Target, a phage terminase small subunit of the P27 family from Burkholderiales: MTEPPHWLTDRQKDTWLDVIQNAPPGLLKDVDASVFTVWVVAFDLYQEASNKLAKTGMLIKAPNTGVPMQSPYLAIVNRQAQIMPKAAAEMGFTPASRSRVVVKKEAGQKDDPWSGIAGG

Starting minibinder: SEEILKLLELSEQGRIAEVTVERVDGDVIVTITDEDGETFTLTAPAADVIEMEDGDYAFTFTDDDYILKIYILSGNVQIDLEPN

Predicted complex (target, then binder):
Amino acid sequence: MTEPPHWLTDRQKDTWLDVIQNAPPGLLKDVDASVFTVWVVAFDLYQEASNKLAKTGMLIKAPNTGVPMQSPYLAIVNRQAQIMPKAAAEMGFTPASRSRVVVKKEAGQKDDPWSGIAGG
Amino acid sequence: SEEILKLLELSEQGRIAEVTVERVDGDVIVTITDEDGETFTLTAPAADVIEMEDGDYAFTFTDDDYILKIYILSGNVQIDLEPN
């Protein structure tokens, strides 16, 4: 599974290749390309709809009537948010980053408020 | 119908290659092309179609058994099916 399906958009193909490059070794080895394609398309639509929803807001004025209605982009976001984790579970793959940054409180910071306070 | 179920399948499987929208005499005609180049056509009254400024669309098609909600986003289609 190395080439994206030919009918995907250029952005979807970029997502396909990026995820394969960053997937843990062997994770996608037994995954059918059709299941992975489902995930890639859902991820792409989710992101695009989320971006447009941020611009419209949750409510819009219907273009035909002017009556307030829910943004159509919210319906897309909600549906794709259901599809993505379902496909990920079928792949044994989660979108969450596998690398974790351990955030440590470093004593070496000059801005440590406790050392300054105690010294008065 | 079988056509509606096929379109739902194609949408959920990420197998839609192209969608086009045309306004004709008070109707909106949506043509959906799958991965193999096969086309499917839906027609709705223009009054039932929501067109966004970016050229995205939302509309509803209702038959006796189902409510079909169709969203067209950047050349991709999402189809939601609800019982009527």

All structures and binding outcomes below were computed from modelled interfaces, and none was measured.

## Mutant 1

E35->D/Q78->Y was built from the starting design and was predicted to be a much weaker binder. Binder loop residue E35 had rested against target W7, which the shorter aspartate no longer reliably reached. In strand 7, Q78 had lain against target I76 and R79 and hydrogen-bonded to Q80 and the A75 backbone. The tyrosine met target Q12 and L45 instead, and the pose shifted. New contacts formed with target P72, K52 and K55, but the binder's E12 salt bridge to R79, A17 contact with W7 and A47 backbone bond to N64 were lost. Neither mutation could be blamed alone, and the start remained the running best.

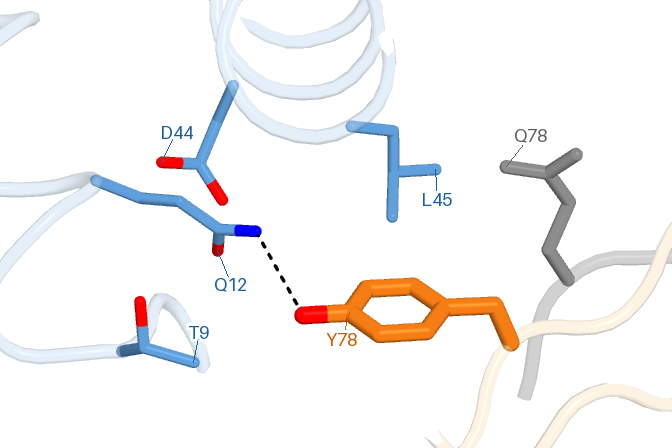
Q78->Y near target T9, Q12, D44 and L45, with the old binder laid onto the new pose (old side chain gray, new one orange, target residues blue). In every panel, a dashed line is a polar contact in that particular model; the text counts only contacts that most of the models share.

## Mutant 2

The computed verdict on L8->K was strongly destabilizing for binding. Binder L8, in helix 1, had no lasting contact with the target, whereas the lysine brought a positive charge near target R79. Repulsion was conceivable, but proximity alone did not establish the cause. The mutation was dropped.

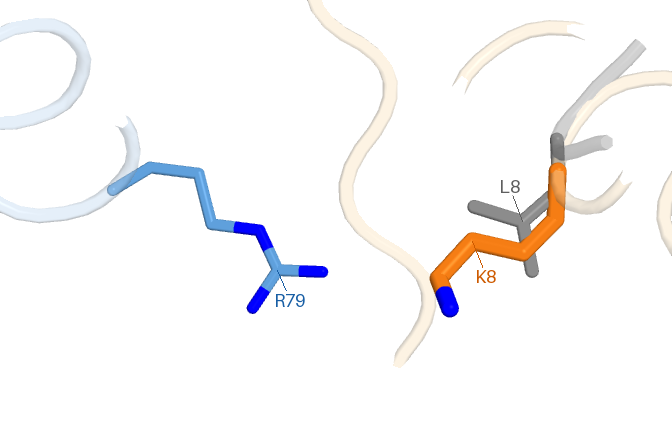
L8->K beside target R79.

## Mutant 3

Versus the running best, E12->K/L73->I was expected to bind far more weakly. No reliable pose emerged. Binder E12, in helix 1, had formed a salt bridge with target R79, which lysine could not do. Binder L73, in strand 6, had nestled among target L45, E48, A49, K52, Y73 and I76, where isoleucine's different branching might fit less well. Either change could have mattered, and neither was kept.

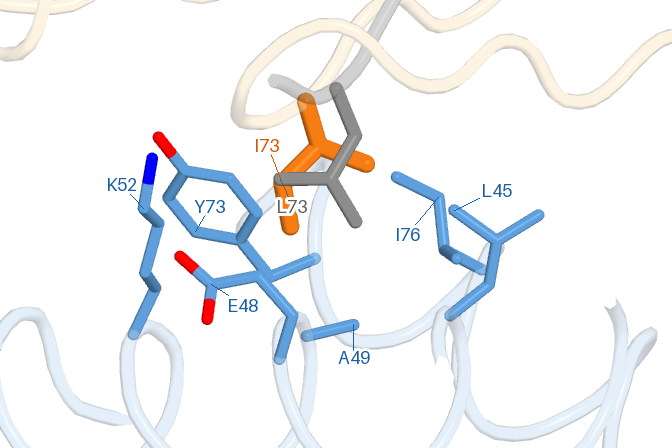
L73->I among target L45, E48, A49, K52, Y73 and I76, with the mutant laid onto the earlier pose.

## Mutant 4

The predicted effect of E12->Y/E51->D was much weaker binding. The model again could not place the binder with confidence. Tyrosine removed the charge that had paired with target R79, while binder E51, in strand 4, had only grazed target P63. The lost salt bridge was the likelier cause, though it was not isolated here. The pair was discarded.

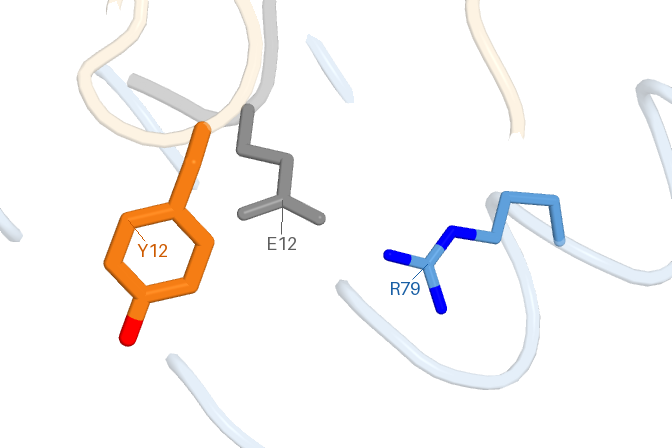
E12->Y near target R79, with the mutant laid onto the earlier pose.

## Mutant 5

E35->M, made on the running best, was modelled as the weaker binder. Methionine lay against target W7 as the loop glutamate had, but binder A17 lost its contact with that ring. A more hydrophobic side chain apparently offered no advantage here, and E35 stayed.

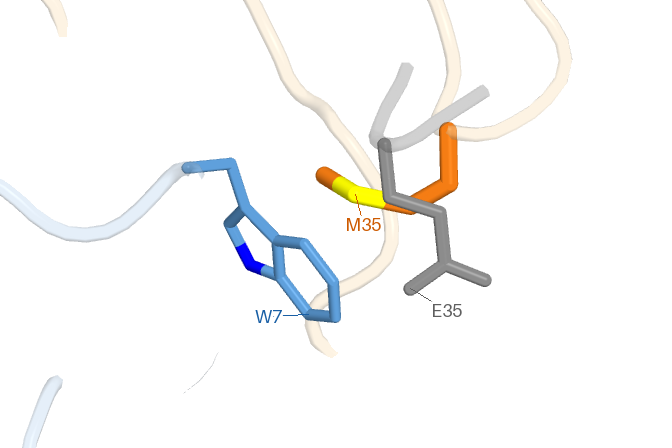
E35->M against target W7.

## Mutant 6

I16->N/D80->I was scored as strongly destabilizing for predicted binding. It gave no dependable pose. Binder I16, in a loop, had only brushed target W7, while D80, in strand 7, had made a salt bridge with target R79. Isoleucine could not balance the arginine's charge, a plausible cause that could not be separated from the change at 16. Both were dropped.

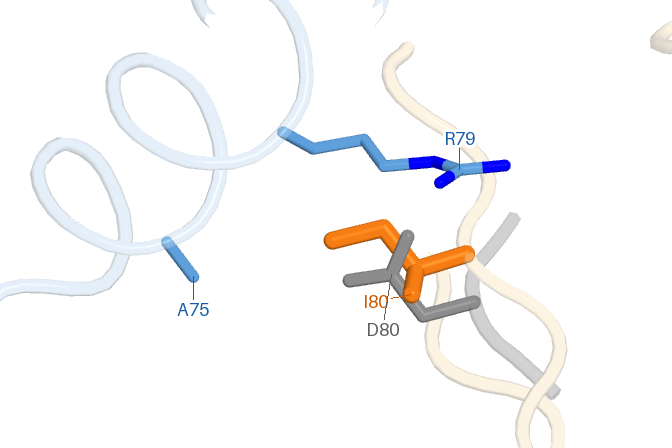
D80->I near target A75 and R79, with the mutant laid onto the earlier pose.

## Mutant 7

Compared with the running best, V30->L was expected to bind more weakly. Neither side chain at this position in binder strand 2 steadily touched the target. Binder A46 gained a backbone hydrogen bond to target N64, and binder D54 stopped packing against target K52. These indirect changes did not clearly explain the result, and the mutant was set aside.

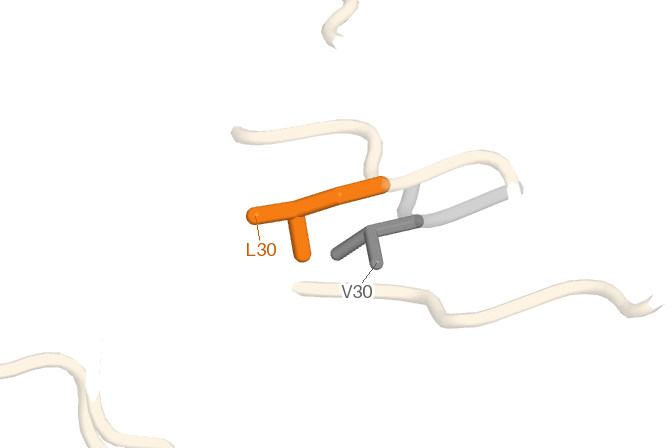
V30->L, with no target residue close enough to draw.

## Mutant 8

With D54->W/L73->K, predicted binding became far weaker. No pose could be trusted. Binder loop residue D54 had lain against target K52 and formed a salt bridge with it, which tryptophan could not replace. Lysine at 73 would put a charge into a largely nonpolar patch beside that same K52. Both changes looked chemically unfavorable, and the start remained the running best.

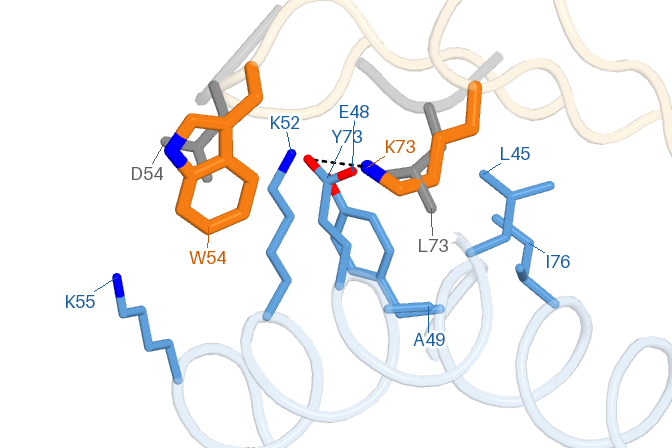
L73->K and D54->W with target L45, E48, A49, K52, K55, Y73 and I76.

## Mutant 9

D63->S/E82->D was built from the running best and was predicted to be the stronger binder. Binder position 63, in a loop, and position 82, in strand 7, made no persistent target contact before or after. The pair removed a negative charge and shortened an acidic side chain, but the contacts did not explain the gain. Both mutations were carried into the new running best.

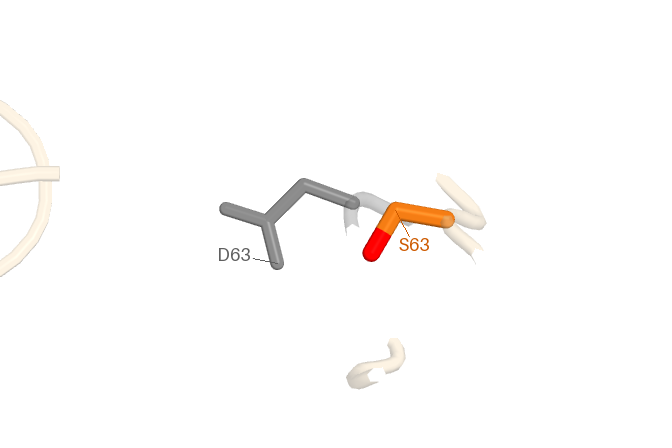
D63->S, with no target residue close enough to draw.

## Mutant 10

V30->L, now on the S63/D82 background, was computed to stabilize binding. The strand 2 leucine still made no steady target contact. However, binder Q13 gained a backbone hydrogen bond to target W7 and bonds to the side chain and backbone of target S34, while binder G14 and A17 let go of W7. The larger side chain may have adjusted the seating of helix 1, although its opposite outcome in mutant 7 suggested that any benefit depended on background. This became the running best.

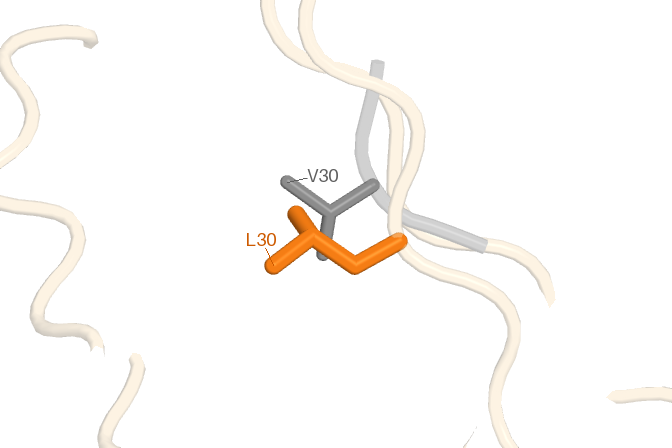
V30->L on the new background, with no target residue in drawing range.

## Mutant 11

Against the running best, T33->I/D48->N was expected to be a much weaker binder. Binder positions 33, in strand 2, and 48, in a loop, had no stable target contact in either form. Even so, binder Q13 lost its hydrogen bonds to target W7 and S34, and G14 resumed its backbone bond to W7. The cost was probably indirect, and the pair was rejected.

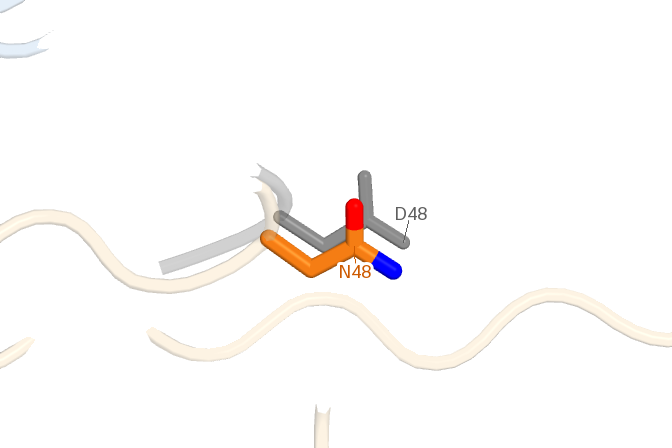
D48->N, with no target residue close enough to draw.

## Mutant 12

The predicted effect of E12->V was a large loss of binding strength. The helix 1 salt bridge to target R79 disappeared, and valine only skimmed target V38. Binder Q13 also lost its bonds to target S34, and binder D80 no longer lay against R79. This single mutation supported what the lysine and tyrosine mutants had suggested, that position 12 needed an acid to meet R79. E12 was retained.

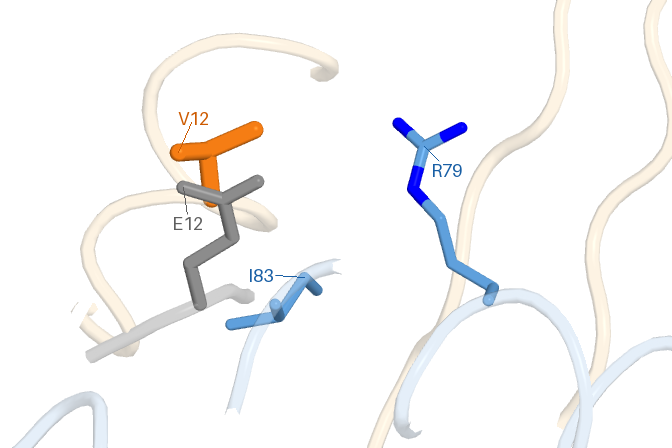
E12->V near target R79 and I83.

## Mutant 13

L8->K/I50->V, made on the running best, was modelled as neither stronger nor weaker. In binder strand 4, valine preserved isoleucine's nonpolar contacts with target P63 and M69, so the smaller side chain seemed sufficient. K8, in helix 1, made no steady target contact, and binder Q13 additionally settled against target S34. The running best was unchanged.

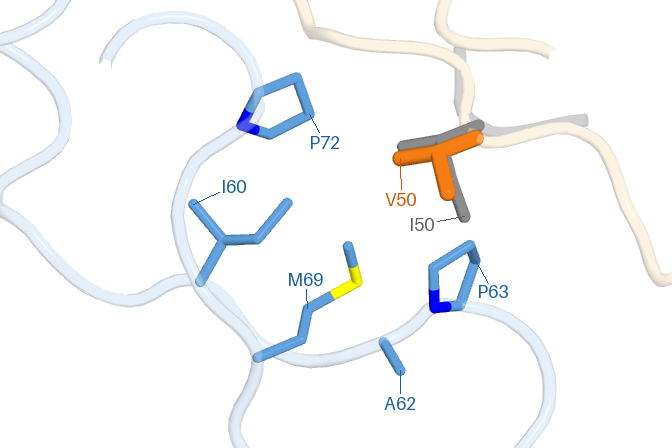
I50->V with target I60, A62, P63, M69 and P72.

## Mutant 14

The computed verdict on L8->K/K69->Q was neutral for binding. Binder position 69, in strand 6, had no lasting target contact as either residue. K8 again approached target R79, this time without an evident net cost, so repulsion alone was a poor explanation for mutant 2. The different background or the accompanying mutation may have mattered. Neither change was kept.

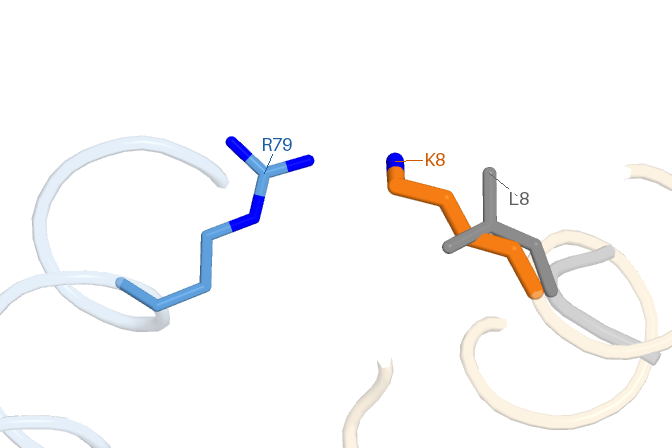
L8->K near target R79.

## Mutant 15

Versus the running best, L73->I was expected to bind much more weakly. In binder strand 6, isoleucine kept the contacts with target E48, A49, K52, Y73 and I76 but missed L45. Binder Q13 lost its bonds to target W7 and S34, while binder G14 bonded to W7 and D56 leaned on target K52. Since the two side chains are isomers, the site appeared sensitive to shape, with leucine's more distal branch reaching L45. L73 stayed.

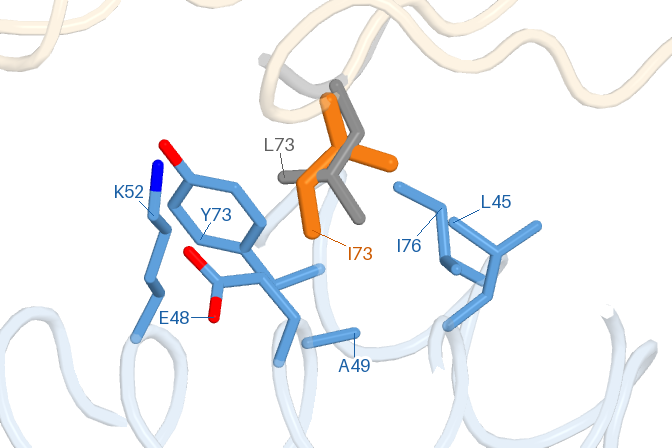
L73->I among target L45, E48, A49, K52, Y73 and I76.

## Mutant 16

With T20->E/T39->V, predicted binding became weaker. These positions, in binder strands 1 and 3, had no steady target contact before or after. Binder Q13 again gave up its bonds to target W7 and S34, and binder G14 and A17 returned to W7. The contacts did not show how either mutation caused this, and the pair was dropped.

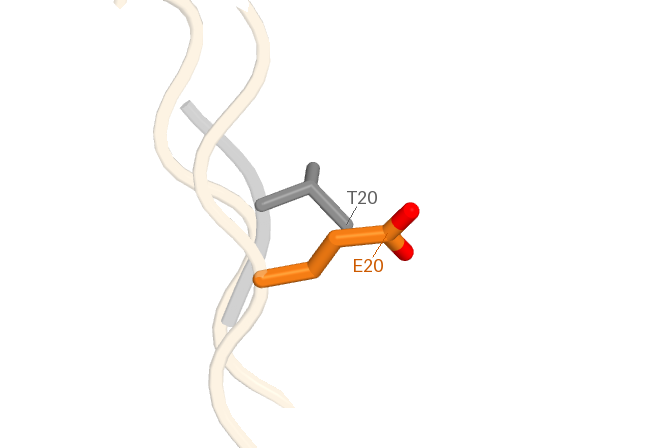
T20->E, with no target residue close enough to draw.

## Mutant 17

E35->K/L73->Y was built from the running best and was predicted to be a far weaker binder. The model found no convincing pose. Lysine reversed the charge of the binder loop residue beside target W7, and tyrosine put a bulky ring where leucine had fitted between target L45 and I76. Crowding would agree with the shape preference inferred at 73, but the two effects were not separated. Neither mutation was kept.

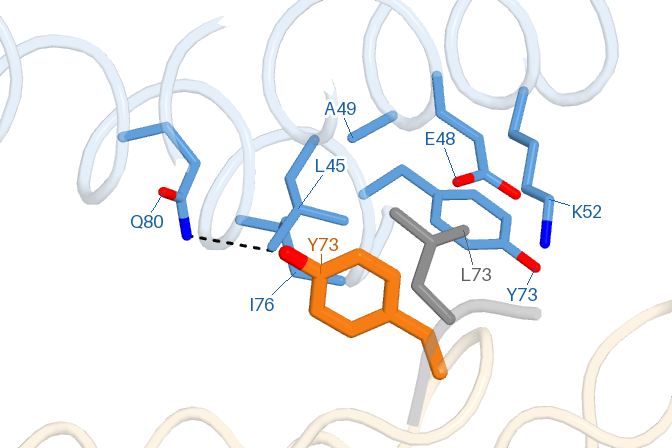
Binder L73->Y with target L45, E48, A49, K52, Y73, I76 and Q80.

## Mutant 18

L5->E was computed to be neutral for binding. Neither leucine nor glutamate at this position in binder helix 1 steadily touched the target, which probably explained why the added charge was tolerated. The running best stood.

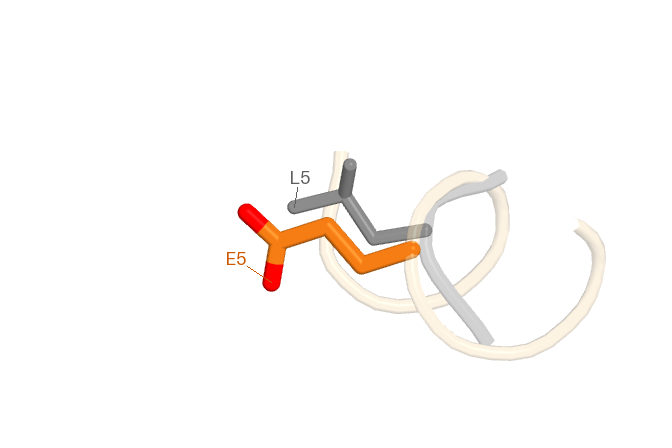
L5->E, with no target residue close enough to draw.

## Final design

The overall best was mutant 10, carrying V30->L/D63->S/E82->D: SEEILKLLELSEQGRIAEVTVERVDGDVILTITDEDGETFTLTAPAADVIEMEDGDYAFTFTSDDYILKIYILSGNVQIDLDPN

It had a confidently modelled interface and was predicted to bind far better than the start, although none of its mutated side chains steadily touched the target.

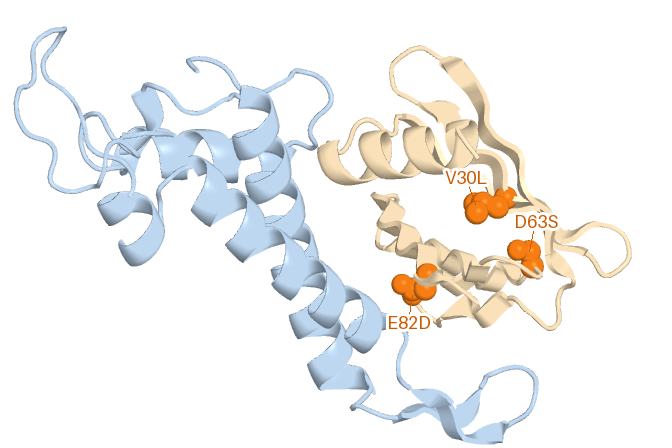
The final complex, with the target pale blue, the binder pale orange and the side chains that differ from the start as orange spheres.

## What the predictions favored

The predictions favored a nonpolar center bordered by complementary charges. The best-supported preferences were leucine at binder 73, fitted among target L45, A49, Y73 and I76, and glutamate at binder 12, paired with target R79. Binder D80 also paired with R79, and binder D54 and D56 with target K52, though these acids were never changed alone.

Binder I50, M52, A58 and Y71 covered the nonpolar surface of target I60, P63, M69, P72, Y73, A75 and I76, and valine appeared adequate at 50. Around the rim, binder S74, N76 and Q78 hydrogen-bonded to target E48, Q12 and Q80, respectively, and the V49 backbone to target N64. Binder R15 and E35 lay against target W7, while binder Q13 bonded to W7 and S34. Once those Q13 bonds had formed, every mutant seen to lose them had weaker predicted binding.

The predictions argued against removing the acids facing target R79 and K52, changing the shape or polarity of binder L73, or replacing binder E35 with methionine. Positions away from the interface also moved predicted binding in both directions, so such changes were best judged in the exact background that would carry them.